Designing a minibinder against an Enterobacterales prophage protein

The binder covered a mostly helical surface of its target, a prophage protein from Enterobacterales. A hydrophobic patch rich in methionine lay at the centre, with polar side chains at one end and a lysine and an acidic loop at the other.

Target sequence: MSYEITIQQAANRADQANVTLLMLSKAIDDMDICDIETAVVMACDLVGSVAAWLIEEQAQREKAHA

Starting binder, 87 residues: MKLKIEFLPSEFSRLMSRAARAFGGDLSDEEAAEKLVEKMNEADPDITVTFEKQDDGNVAFYIESEKDKKDVVGFFLLFFFQFILNN

Structures and outcomes alike came from computed predictions, with nothing measured in a laboratory. In the starting model, binder helix 1 ran along the target from N12 to K26, strand 1 met target K26, and helix 3 crossed the hydrophobic patch. Each mutant was built on and compared with the baseline, meaning the best design up to that point.

1. F7Y with I84D was predicted to destabilize the complex. In the baseline, F7 on binder strand 1 rested against target M23 and K26, while I84 on helix 3 touched target Q16 and V19. The mutant could not be placed reliably, so its contacts were unknown. Both swaps added polarity beside hydrophobic surface, which may have been costly.

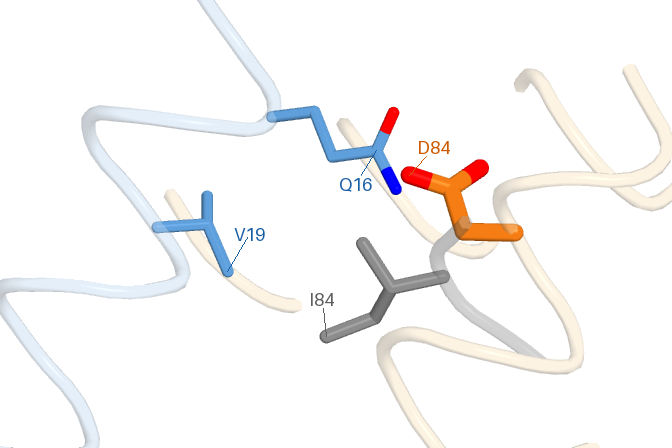
The I84D swap beside target Q16 and V19, with the old side chain in gray, the new one in orange and target residues in blue. Each close-up shows one of several predicted models, with close polar atoms joined by dashes; a bond that most other predictions lack is treated as absent in the text.

2. Together, R18L, L77R and F81W also gave a predicted destabilization. On binder helix 1, L18 traded a hydrogen bond to target N12 and a salt bridge to D15 for packing, and binder R21 took over those polar partners. On helix 3, R77 paired with target D35 but left M23 and A27, and binder W81 also lost M23. The new charge pairs perhaps failed to repay the uncovering of that methionine.

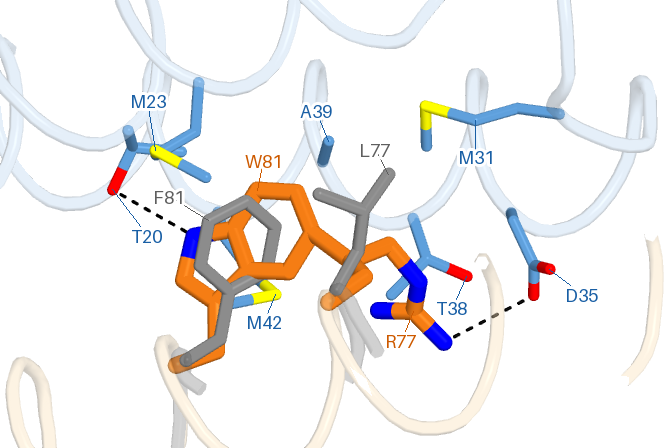
F81W and L77R among target T20, M23, M31, D35, A39 and M42.

3. The pair E11N and V73I was predicted to destabilize the complex severely. E11 on binder helix 1 had lain against target L22 and formed a salt bridge with K26, and V73 on helix 3 had touched target D30. No dependable arrangement emerged for the mutant. Asparagine is too neutral to keep a salt bridge, a plausible cause, although the bulkier isoleucine could have contributed.

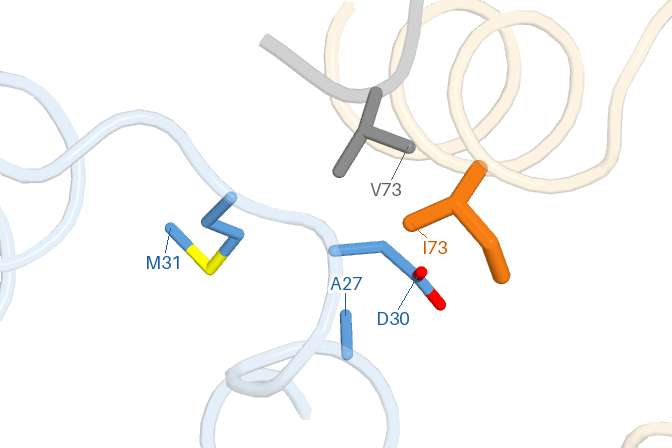
V73I beside target A27, D30 and M31.

4. E11R with L85P brought another large predicted destabilization. The mutant's position on the target was uncertain, leaving only chemistry to reason from. Arginine would put a positive charge opposite target K26. Proline could distort the end of binder helix 3, where L85 had contacted target Q16 and M42 and made a backbone hydrogen bond to Q16.

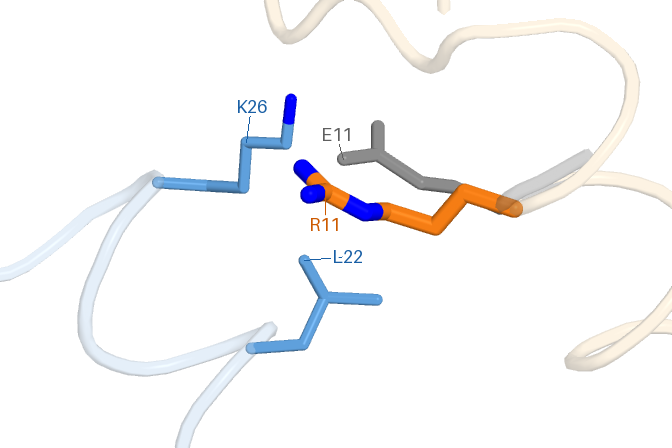
E11R near target L22 and K26, with the mutant laid onto the baseline's pose.

5. Combining E11F, F76W and L85H was predicted to be strongly destabilizing. The swaps removed the binder's charge partner for target K26, enlarged a helix 3 ring lying on target M23, and put a polar ring where leucine had met target M42. With no trustworthy model of the new interface, the causes were unclear, but every mutant lacking E11 had now fared very poorly.

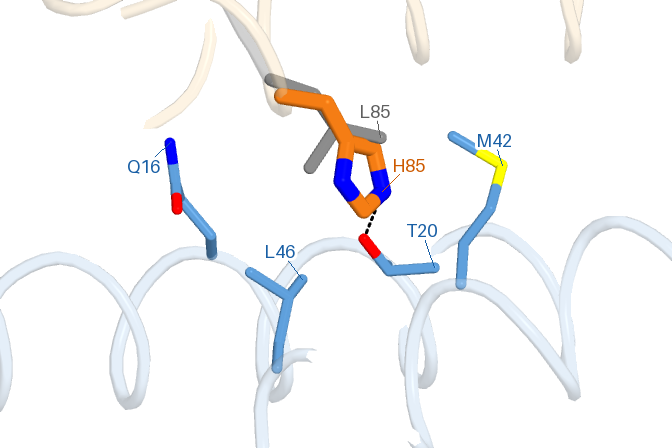
L85H with target Q16, T20, M42 and L46.

6. R21Q and V73Q destabilized the predicted complex. R21 on binder helix 1 had no consistent partner, whereas binder V73 sat against D30 in the target's loop. That made the longer, polar side chain at 73 the likelier cause, although the mutant's placement was too uncertain to check.

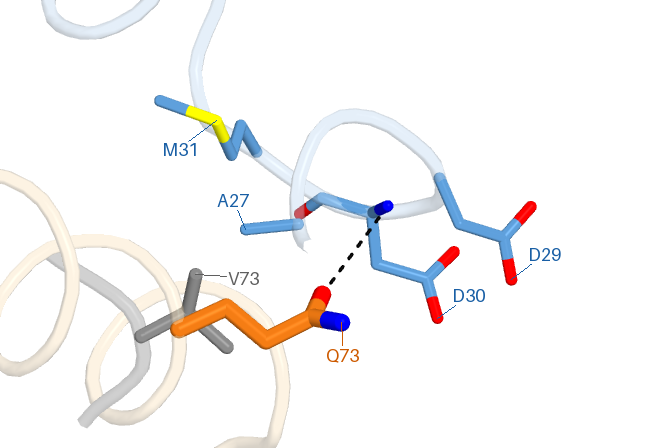
V73Q near target A27, D29, D30 and M31.

7. For F7K, L8Q and K69H, the prediction was a sharp destabilization. Binder L8, in a loop, had made no lasting contact, but F7 had covered target M23 and K26, and K69 on helix 3 had paired with target D30. The new contacts could not be assigned. Setting a lysine beside target K26 while removing the charge opposite D30 probably spoiled the electrostatic match.

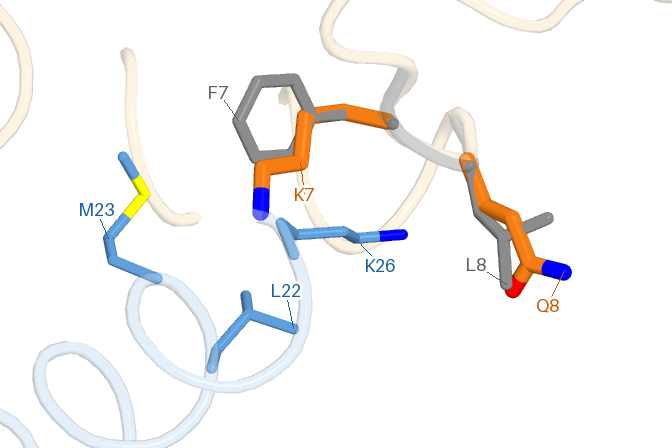
F7K and L8Q near target L22, M23 and K26, overlaid on the baseline's pose.

8. I5L with L77V was predicted to stabilize the complex, and this mutant became the baseline. On binder strand 1, L5 only grazed target K26 and A27, where isoleucine had leaned on K26. Binder V77 kept target M23 and M31 but released A27. Elsewhere, binder R18 gained packing against target Q16 and V19, and R21 replaced N87 as a hydrogen bond partner for target N12. A smaller residue at 77 may have let the helices settle more favorably, though neither swap was tested alone.

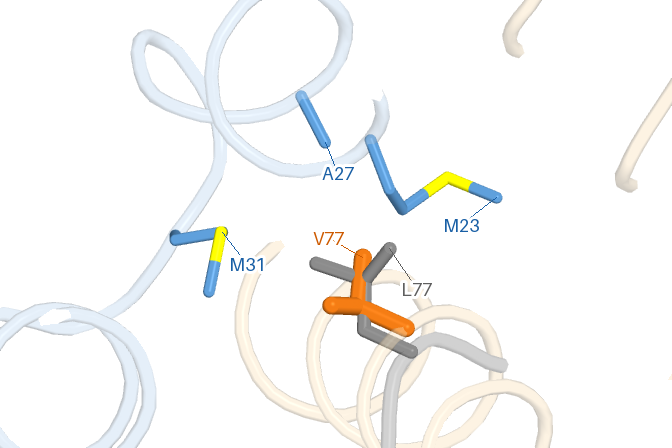
L77V against target M23, A27 and M31.

9. R21A and F81V gave a further predicted stabilization, and both were carried forward. Alanine gave up the hydrogen bond to target N12. Binder F81 had spanned target T20, M23, A39 and M42, of which valine retained only T20. Binder R18 shifted its packing from target Q16 to D15, and binder I84 lost target V19. These changes, mostly losses, did not explain the gain; possibly the ring had been too bulky.

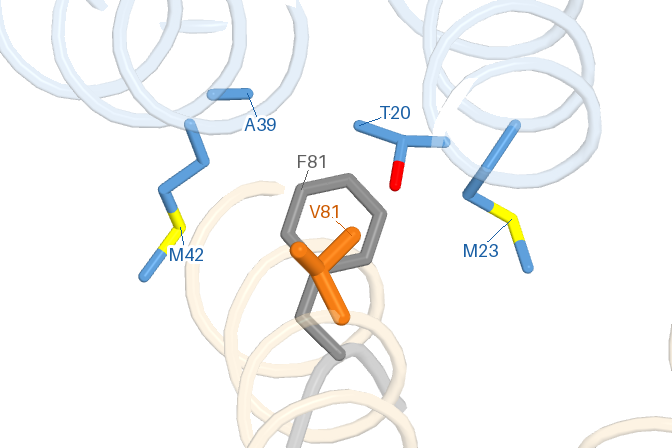
F81V facing target T20, M23, A39 and M42.

10. V81F with L85S was predicted to destabilize the complex greatly. The restored phenylalanine reached target M42 as well as T20. One helical turn away, binder L85 had been nestled among target Q16, M42 and L46, and serine merely brushed Q16 and L46. Either bulk at 81 or the short side chain at 85 could have been responsible.

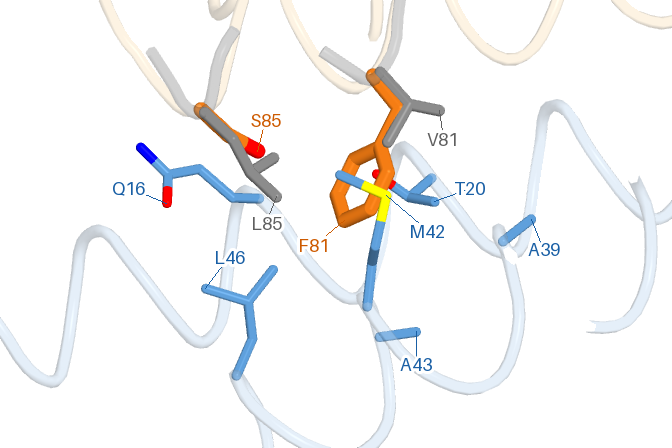
V81F and L85S with target Q16, T20, A39, M42 and L46.

11. A large predicted destabilization followed the combination of L5I, K69P and V81F. Binder position 5 stayed at the fringe, and F81 regained target M23, A39 and M42. Proline at 69, however, lost the salt bridge to target D30 and hardly reached that residue. This was a plausible cost, and the extra aromatic contacts either failed to offset it or added to the trouble.

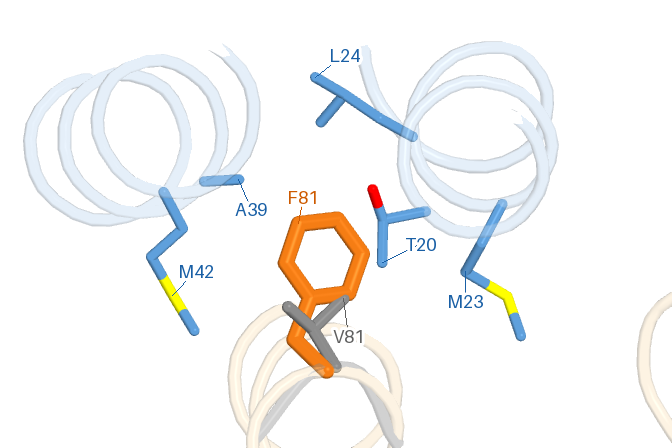
V81F among target T20, M23, L24, A39 and M42.

12. G74K and L78N, both on binder helix 3, were predicted to destabilize the complex markedly. Lysine formed a salt bridge with target D35, which glycine had scarcely reached, and binder K70 gained one with target D32. But binder L78 had lain across target D35, T38 and A39, and asparagine held none of them. Added charge pairs seemed a poor substitute for that packing.

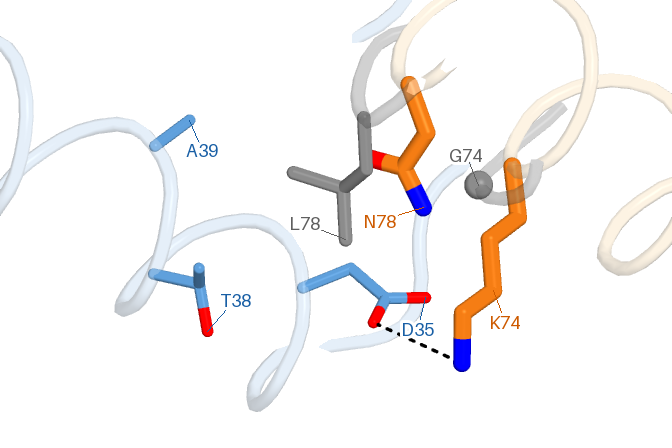
L78N and G74K beside target D35, T38 and A39.

13. With F80N and V81F, the modelled complex was heavily destabilized. On binder helix 3, N80 still touched target M23, and F81 added target A39 and M42, but binder V77 lost its hold on M23. A small amide probably covered the methionine less well than a ring, and the extra bulk next door may have compounded this.

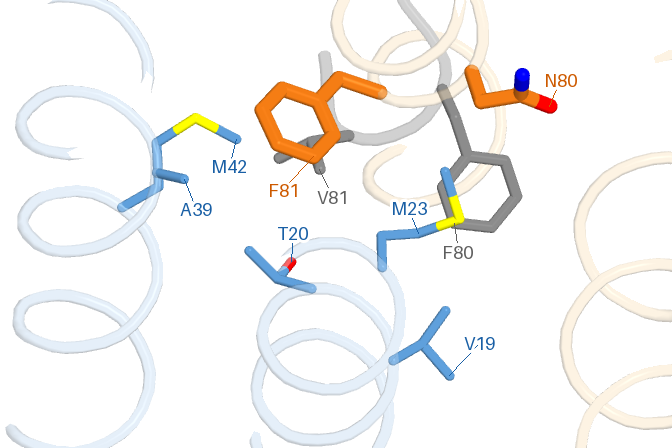
V81F and F80N with target V19, T20, M23, A39 and M42.

14. L3V, R18Q and A21L were predicted to stabilize the complex, and all three entered the baseline. Binder Q18 gave up arginine's salt bridge but hydrogen bonded to target N12 and D15 while lying against D15, Q16 and V19. On strand 1, V3 lost a faint contact with target D30, and on helix 1, L21 just reached target N12. Glutamine, able to donate and accept hydrogen bonds, looked the likeliest contributor, though it was not isolated.

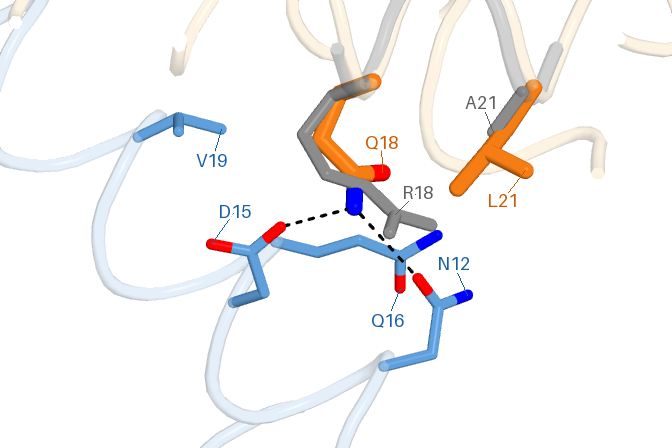
R18Q and A21L near target N12, D15, Q16 and V19.

15. Q18R with V77M led to a predicted destabilization. Arginine recovered the salt bridge to target D15 but lost Q16. Methionine extended the reach of binder position 77 to target L24, A27 and A39, while binder L5, L78 and I84 lost packing on target A27, A39 and Q16, respectively. The longer side chain may have gained its contacts by displacing its neighbours.

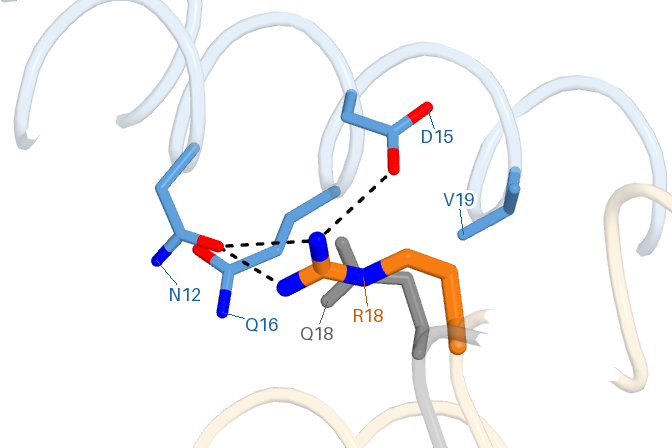
Q18R beside target N12, D15, Q16 and V19.

16. The mutant carrying L15V, L78H and Q82I was predicted to destabilize the complex substantially. On binder helix 1, V15 kept target V19, L22 and M23. On helix 3, H78 hydrogen bonded to the backbone of target D35 but left A39, I82 largely withdrew from target M42, and V77 lost target M23. As with L78N, a polar replacement at 78 thinned the packing, suggesting that leucine mattered there.

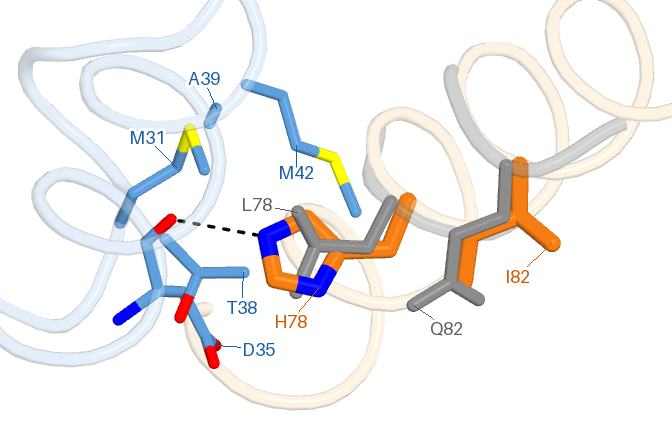
L78H and Q82I with target M31, D35, T38, A39 and M42.

17. V77L and F80M destabilized the computed complex. Leucine added target L24, but methionine at 80 held only target M23, where the ring had also covered V19. Binder helix 1 loosened too, with L15 losing target L22 and Q18 losing target Q16 and V19. Changes on helix 3 thus appeared to affect how the neighbouring helix sat.

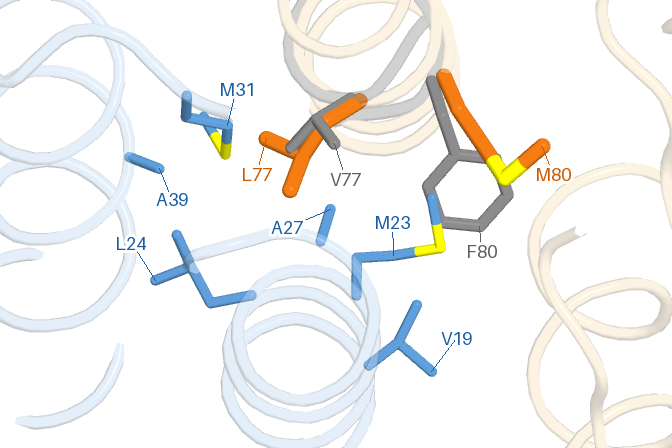
V77L and F80M among target V19, M23, L24, A27 and M31.

18. D56N with L85Q left predicted stability essentially unchanged, and the baseline was retained. Binder position 56, in a loop, had no regular target contact in either form. Binder Q85 kept target L46 while dropping Q16 and M42. Leucine's full set of contacts therefore seemed dispensable, at least with a fairly long side chain in its place.

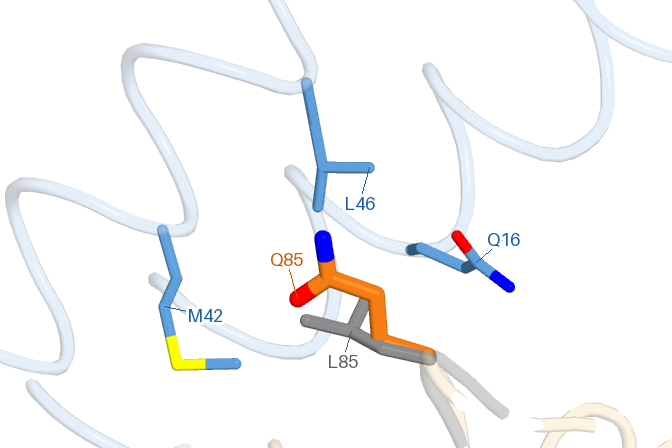
L85Q near target Q16, M42 and L46.

19. L15I, Q18L and I84E were predicted to destabilize the complex. Binder L18 preserved glutamine's packing but could not hydrogen bond to target N12 or D15, and binder I15 and V77 both lost target M23. Binder E84 stayed on target Q16 and added a hydrogen bond to T20, apparently too little to compensate.

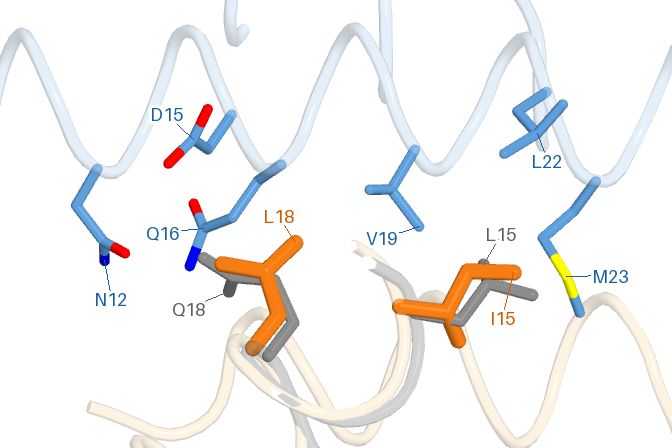
Q18L and L15I with target N12, D15, Q16, V19, L22 and M23.

The best design overall was mutant 14, predicted to form a far more stable complex than the starting binder. It carried L3V, I5L, R18Q, R21L, L77V and F81V.

Final binder sequence: MKVKLEFLPSEFSRLMSQAALAFGGDLSDEEAAEKLVEKMNEADPDITVTFEKQDDGNVAFYIESEKDKKDVVGFFVLFFVQFILNN

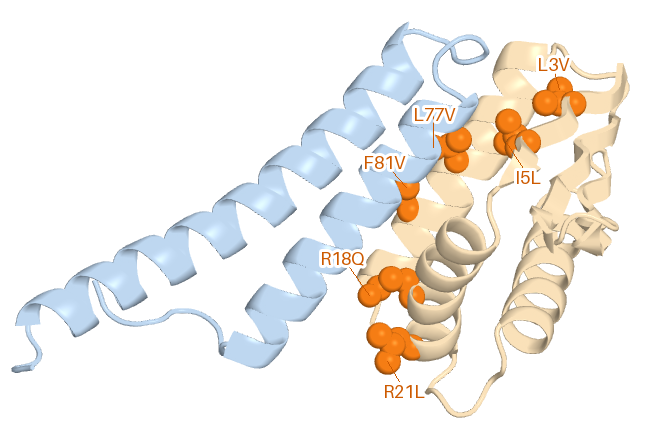
The whole final complex, with the target in pale blue, the binder in pale orange and side chains that differ from the start as orange spheres.

Most swaps were tested in groups, so the preferences of single positions remained inferences. The predictions favored a hydrophobic cover over target V19, M23 and M31, supplied by binder F7, L15, F76, V77 and F80, with L78 lying across target D35, T38 and A39. Within that cover they favored compact valines at binder positions 77 and 81. Every mutant that enlarged either one did worse, even when the larger residue touched more of the target.

Around this centre, the predictions favored an acid at binder position 11 opposite target K26, a lysine at 69 opposite target D30, and a glutamine at 18 to hydrogen bond with target N12 and D15. Binder V73 and I84 were best left alone, while position 85 tolerated glutamine as well as leucine. The changes to avoid were polar replacements at binder positions 7, 78 and 80, prolines in helix 3, and new salt bridges bought at the expense of hydrophobic packing.